Recognition of a UPF0102 protein by a nanobody

The target was the actinomycete UPF0102 protein H0T91_12725: MADGGTGRVGRGADGYVPGPHRPGRQEVGALGEDLAVAELEQQGMEILARNWRCKMGEIDIVALEAAGERRTLVFCEVKCRTGLAFGLPLESITHAKLRKLRHLAAHWLVTQQVHAQDIRLDAIGVVMLPGEPPALTHVRGIG

The starting nanobody was: DVQLVESGGGLVQPGGSLRLSCAASESISNFIKMAWYRQGPGEQRELVAVIFDDGTTYYADSVKGRFTISRDNAKNMVYLLMSNLRPEDTAVYYCNRLQRGPWGQGTQVTVSS

Predicted starting complex, target first:
Amino acid sequence: MADGGTGRVGRGADGYVPGPHRPGRQEVGALGEDLAVAELEQQGMEILARNWRCKMGEIDIVALEAAGERRTLVFCEVKCRTGLAFGLPLESITHAKLRKLRHLAAHWLVTQQVHAQDIRLDAIGVVMLPGEPPALTHVRGIG
Amino acid sequence: DVQLVESGGGLVQPGGSLRLSCAASESISNFIKMAWYRQGPGEQRELVAVIFDDGTTYYADSVKGRFTISRDNAKNMVYLLMSNLRPEDTAVYYCNRLQRGPWGQGTQVTVSS
Repeated sequence: MADGGTGRVGRGADGYVPGPHRPGRQEVGALGEDLAVAELEQQGMEILARNWRCKMGEIDIVALEAAGERRTLVFCEVKCRTGLAFGLPLESITHAKLRKLRHLAAHWLVTQQVHAQDIRLDAIGVVMLPGEPPALTHVRGIG
Repeated sequence: DVQLVESGGGLVQPGGSLRLSCAASESISNFIKMAWYRQGPGEQRELVAVIFDDGTTYYADSVKGRFTISRDNAKNMVYLLMSNLRPEDTAVYYCNRLQRGPWGQGTQVTVSS
């Protein structure tokens, strides 16, 4: 398996082999999230949580990004599409969804007490078209 | 370029109460969230409470039921009402916009028996 990645935004994930089989919606979502995790790890982030749930909802990924002594907690939303009928995956992130993610992050922070100097909300869009490698777009700082 | 100035700390006996204030140099109506942090001697800074612009609050387990964060947008003030204080609440308390430095001077709270 070739290591194709430096973790750069917009690159397809190495190791994914598209086939003629059309995966189900649940399988597509799980694969998209795995690709997002791999992308964040390739960028040097440590994954602290996946699919963290509370009464208000769910955070897809919580990661820790370190730059020298400065640590940033990254709360990441993953959106996956198998087609582009209604635009790119990240076009579906609304003001209401950003507000919900801010509340979920605050809840995570007061309960987990992981030390960091900064907090950032990110999004990763994953487009999986049949017969093509997955395409990822990582947007840092969505709100 | 918003200045946040903490005040209201002091020496208090265990079981006592204290209200901390955070004055902003400009309107806080535009701030989606405000927070109080604390740092005890030799400890890392701890997030204590968060308040959102819609009034929703979140508290660390260590202060739930004893501390109340509030905001007064008309006065550009954020408050932390601390009740039933304990020696472990001794710390410098900081007001912040939940993730951004720089940190102010803070206000010292000392709970001693």

The site combined a helical surface of the target (R99, R102, H103, A106, H107, L109, V110) with strand residues D118, I119 and R120 and loop residues M56, Q113, H115, A116, Q117 and G143. Numbering is sequential along each chain and follows no antibody scheme. All structures here were modeled, and every effect on binding is a prediction drawn from them. Each design was made from, and compared with, the best one so far, called the baseline.

Design 1. The change D54I replaced a CDR2 aspartate that formed a salt bridge with target R99. The design came out far behind in the prediction, and no reliable binding mode was found. Isoleucine cannot pair with arginine, so the loss of the charge was a likely cause.

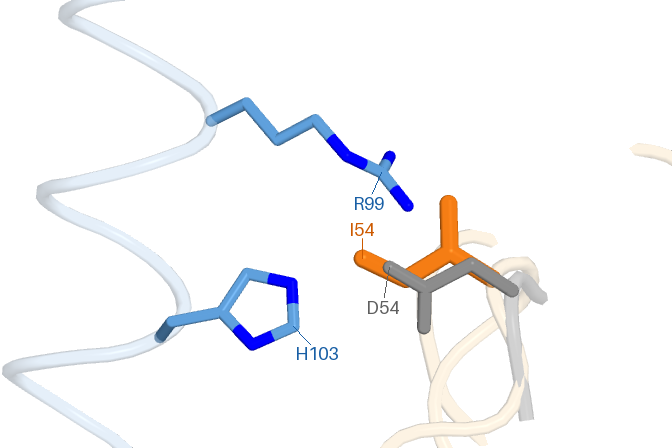
D54I is laid onto the earlier pose near target R99 and H103, with the old side chain gray, the new one orange and target residues blue. Dashes in these pictures mark polar contacts in a single prediction; some don't hold up in repeat predictions, and the text doesn't count them.

Design 2. D53S in CDR2 and R100H in CDR3 altered residues that made salt bridges with target R99 and D118, respectively. Together they were predicted to be strongly deleterious, leaving the nanobody's position uncertain. Both replacements gave up a full charge, but their separate effects could not be told apart.

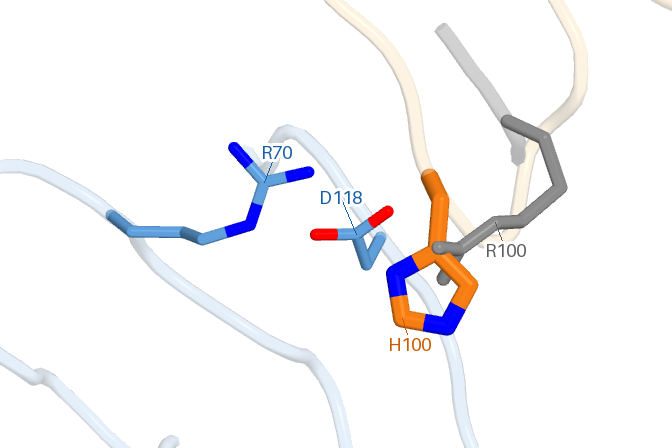
R100H is shown with target R70 and D118.

Design 3. Y58L replaced a CDR2 tyrosine that lay against target M56, H103, A106, H107 and V110 and hydrogen-bonded to H103. It scored far below the baseline, with no dependable model of the complex. Leucine kept the hydrophobic character, but probably lacked the reach to cover this patch and had no hydroxyl to offer.

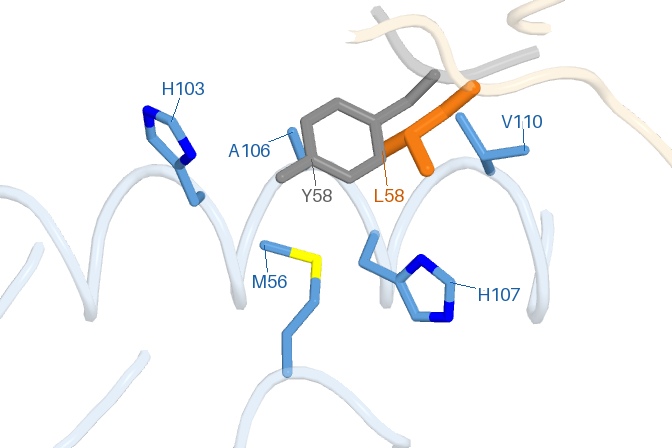
Y58L is shown with target M56, H103, A106, H107 and V110.

Design 4. Y58N put a small amide in place of the same tyrosine, which spanned the helical surface around target H103. The change was expected to reduce affinity sharply, and again the binding mode was unresolved. Hydrogen-bonding ability on a short side chain was apparently no substitute for the broad ring.

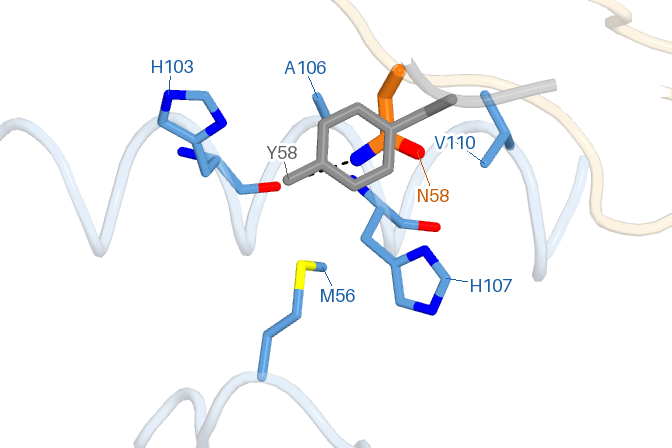
Y58N is shown with target M56, H103, A106, H107 and V110.

Design 5. T56I altered a CDR2 residue resting against target H103, while R100K altered the CDR3 partner of target D118. This design came out ahead in the prediction and became the baseline. I56 still touched H103, K100 had no persistent target contact, and binder Q99 gained a hydrogen bond to the backbone of target A116. Better nonpolar packing or a resettled CDR3 may have helped, though neither change was tested alone. The D118 salt bridge was evidently dispensable here.

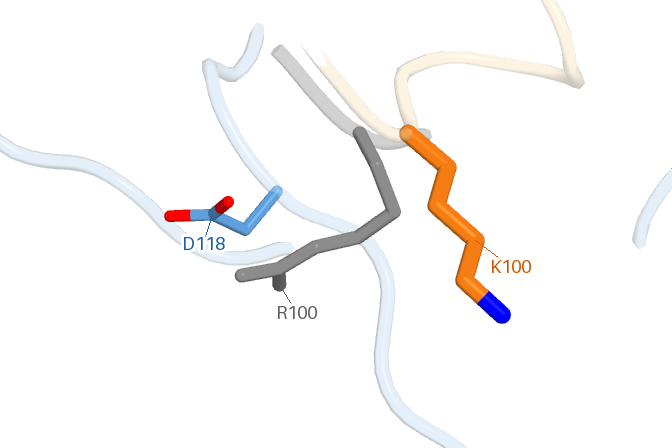
R100K is shown with target D118.

Design 6. D53Q exchanged one of the CDR2 aspartates paired with target R99 for a longer, neutral amide. The result was inferior by the score. Q53 made no lasting contact with the target, suggesting that polarity alone could not replace the negative charge.

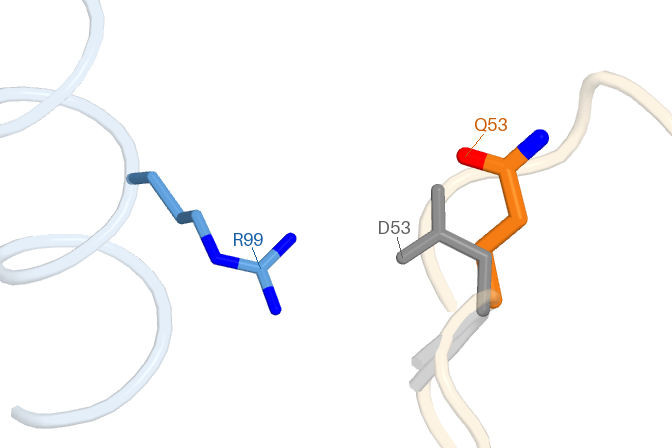
D53Q is shown with target R99.

Design 7. V50I enlarged a CDR2 valine that only grazed target A106 and V110. The change was predicted to be neutral and was not kept. Isoleucine made fuller contact with both residues, so there seemed to be room for an extra carbon but little reward for supplying it.

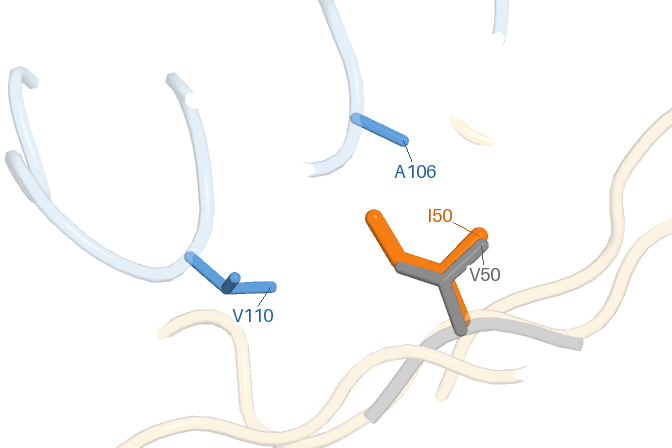
V50I is shown with target A106 and V110.

Design 8. Y58M substituted a flexible, nonpolar chain for the tyrosine that bonded to target H103 and reached from M56 to V110. It scored below the baseline. Methionine still met target M56, H103, A106 and H107, but lost V110 and the hydrogen bond, and the salt bridges from binder D53 and D54 to target R99 also disappeared. Its length probably preserved some packing, while the tyrosine may also have held CDR2 in register.

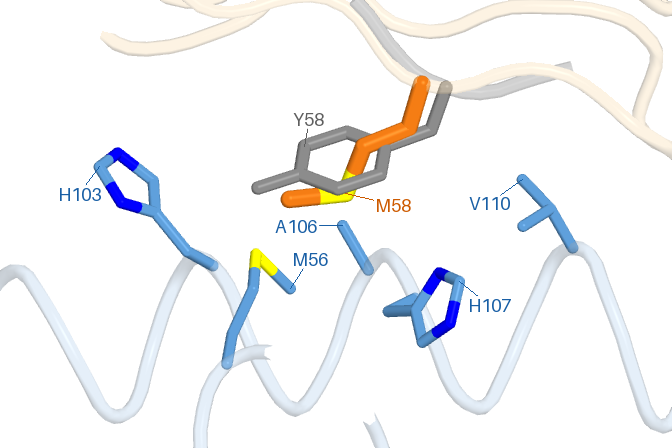
Y58M is shown with target M56, H103, A106, H107 and V110.

Design 9. F52K and I56D introduced charges into CDR2, where F52 contacted target R102, H103 and A106 and I56 contacted H103. The pair was expected to reduce affinity greatly, and the nanobody could not be placed with confidence. Lysine may have been repelled by R102, and burying either charge could have been costly, but the two effects were not separated.

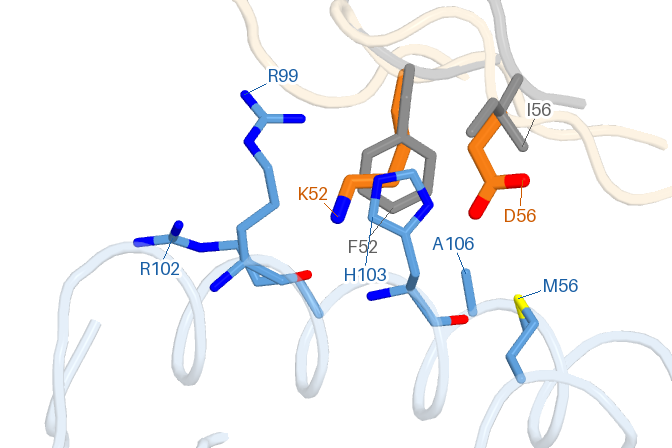
F52K and I56D are laid onto the earlier pose with target M56, R99, R102, H103 and A106.

Design 10. I32Y in CDR1 and F52Y in CDR2 changed two neighbors of target R102, with F52 also touching H103 and A106. The design fell far behind in the prediction and yielded no trustworthy arrangement of the partners. Added bulk or a poorly accommodated hydroxyl could have been responsible, at either position or both.

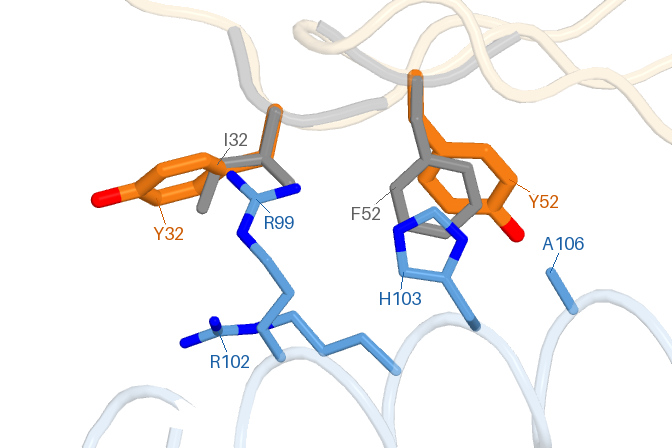
F52Y and I32Y are laid onto the earlier pose with target R99, R102, H103 and A106.

Design 11. Q99Y replaced the CDR3 glutamine that touched target I119 and hydrogen-bonded to the backbone of A116. It scored level with the baseline and was not carried forward. The tyrosine lay against target L109, Q117, D118 and I119 but lacked the hydrogen bond, so wider packing may simply have offset the lost polar interaction.

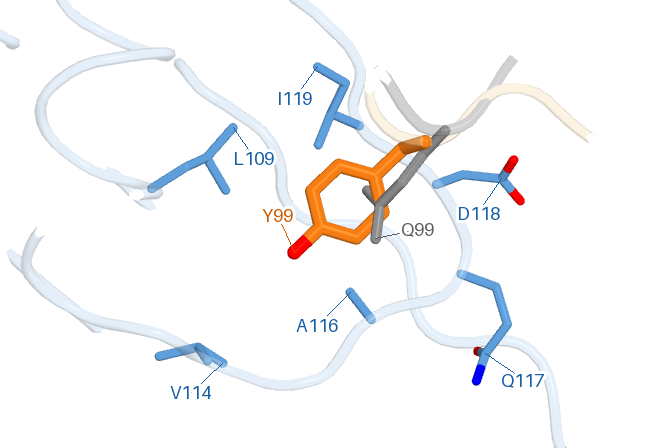
Q99Y is shown with target L109, V114, A116, Q117, D118 and I119.

Design 12. F52Q changed only the phenylalanine seated against target R102, H103 and A106. It was predicted to be highly deleterious, and no convincing complex emerged. A flat, nonpolar ring can cover alanine and lie along arginine and histidine side chains, a role that a flexible amide probably could not fill.

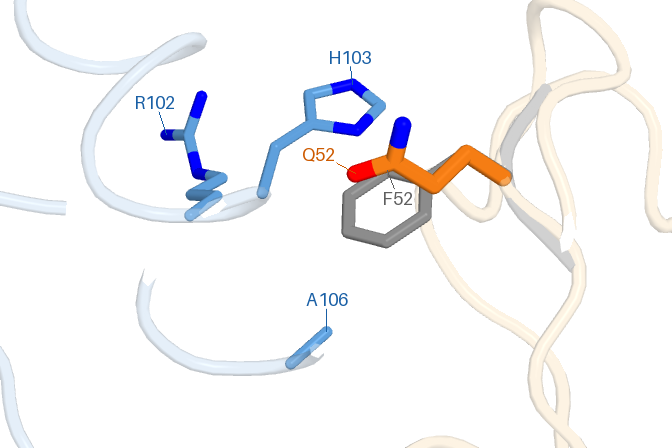
F52Q is laid onto the earlier pose with target R102, H103 and A106.

Design 13. K33E reversed the charge of a CDR1 lysine that sat close to the likewise positive target R102. The change was expected to enhance affinity, and this design became the baseline. E33 formed no stable target contact, so relief of repulsion was a likelier explanation than a new ion pair. CDR3 contacts also shifted: L98 met target A106 and K100 hydrogen-bonded to the backbone of target Q117, while binder Q99 lost its bond to A116.

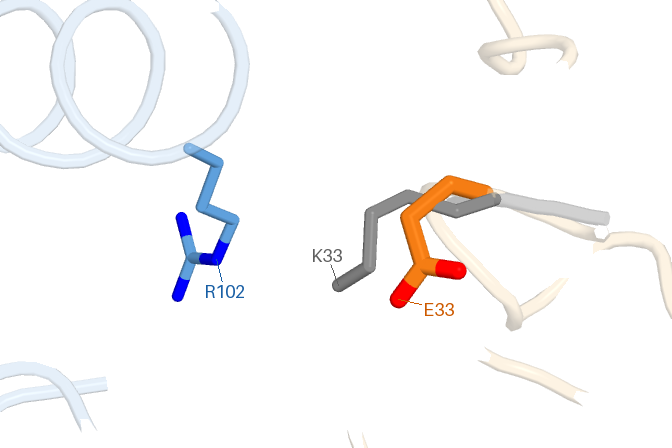
K33E is shown with target R102.

Design 14. V50P placed proline at a CDR2 position where valine now rested against target A106. The design came out behind in the prediction. Proline touched target V110 instead, and binder L98 lost contact with target I119. Since isoleucine had been tolerated, proline's constrained backbone and missing amide hydrogen may have disturbed the local structure.

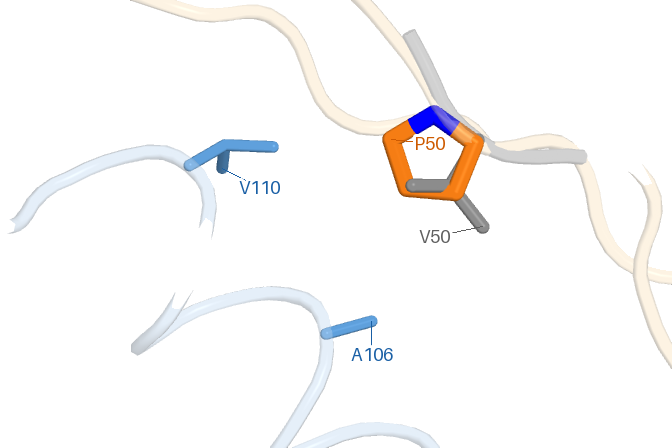
V50P is shown with target A106 and V110.

Design 15. D54N and Y58H were made together. D54 paired with target R99 and now also hydrogen-bonded to H103, while Y58 kept its broad contact and its own bond to H103. The combination was far inferior by the score. N54 only brushed H103, and H58 retained just H107 and V110. Binder I56 lost H103, although I32 gained contact with target R99. The lost charge and the smaller ring may both have weakened the hold of CDR2 on the helix.

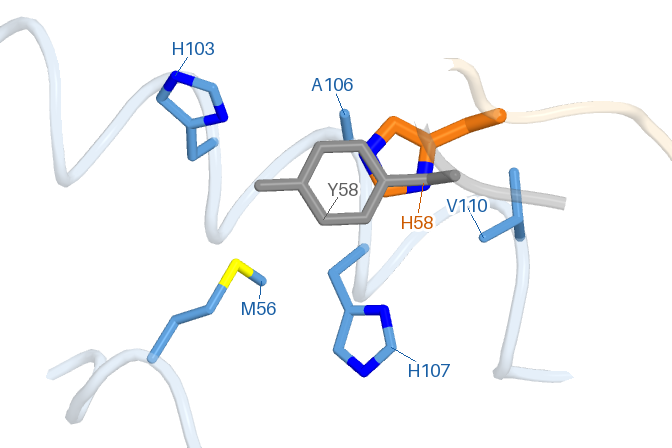
Y58H is shown with target M56, H103, A106, H107 and V110.

Design 16. D53S and D54N neutralized both aspartates paired with target R99, including the one bonded to H103. The design scored far below the baseline. S53 had no consistent target contact, and N54 scarcely reached H103. Because asparagine closely matches aspartate in shape, the result pointed to charge as the missing property, though each position's share was unknown.

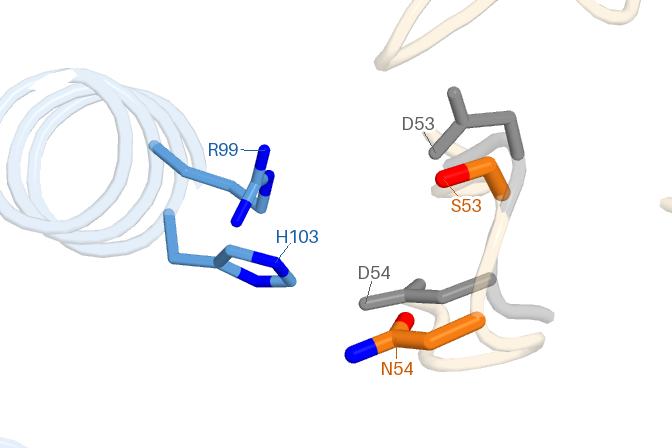
D54N and D53S are shown with target R99 and H103.

The best design overall was design 13, which carried K33E, T56I and R100K. It scored far above the starting nanobody, and its interface was modeled with confidence.

Its sequence was: DVQLVESGGGLVQPGGSLRLSCAASESISNFIEMAWYRQGPGEQRELVAVIFDDGITYYADSVKGRFTISRDNAKNMVYLLMSNLRPEDTAVYYCNRLQKGPWGQGTQVTVSS

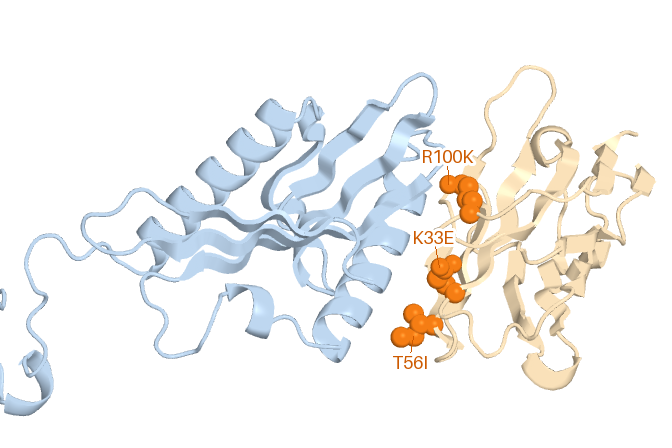
The final complex is shown with the target pale blue, the binder pale orange and the side chains that differ from the start as orange spheres.

The predictions favored a binder whose CDR2 matched the target helix in both charge and shape: aspartates at 53 and 54 facing target R99, phenylalanine at 52 against R102, H103 and A106, and tyrosine at 58 spanning the neighboring patch and bonding to H103. Around this core, binder I32, V50, I56 and L98 supplied aliphatic contacts, and framework residues Q44, R45 and L47 met the target at L109, V110, Q113 and H115. Near target R102, glutamate at binder position 33 was preferred to lysine.

The models allowed more freedom elsewhere. Position 50 accepted valine or isoleucine, binder position 99 accepted glutamine or tyrosine, and K100 could bond to the backbone of target A116 and Q117 without a salt bridge to D118. Extra contact alone brought no predicted gain at 50 or 99. The predictions argued against neutralizing either CDR2 aspartate, replacing F52 or Y58, putting proline at 50, or placing positive charge beside target R102.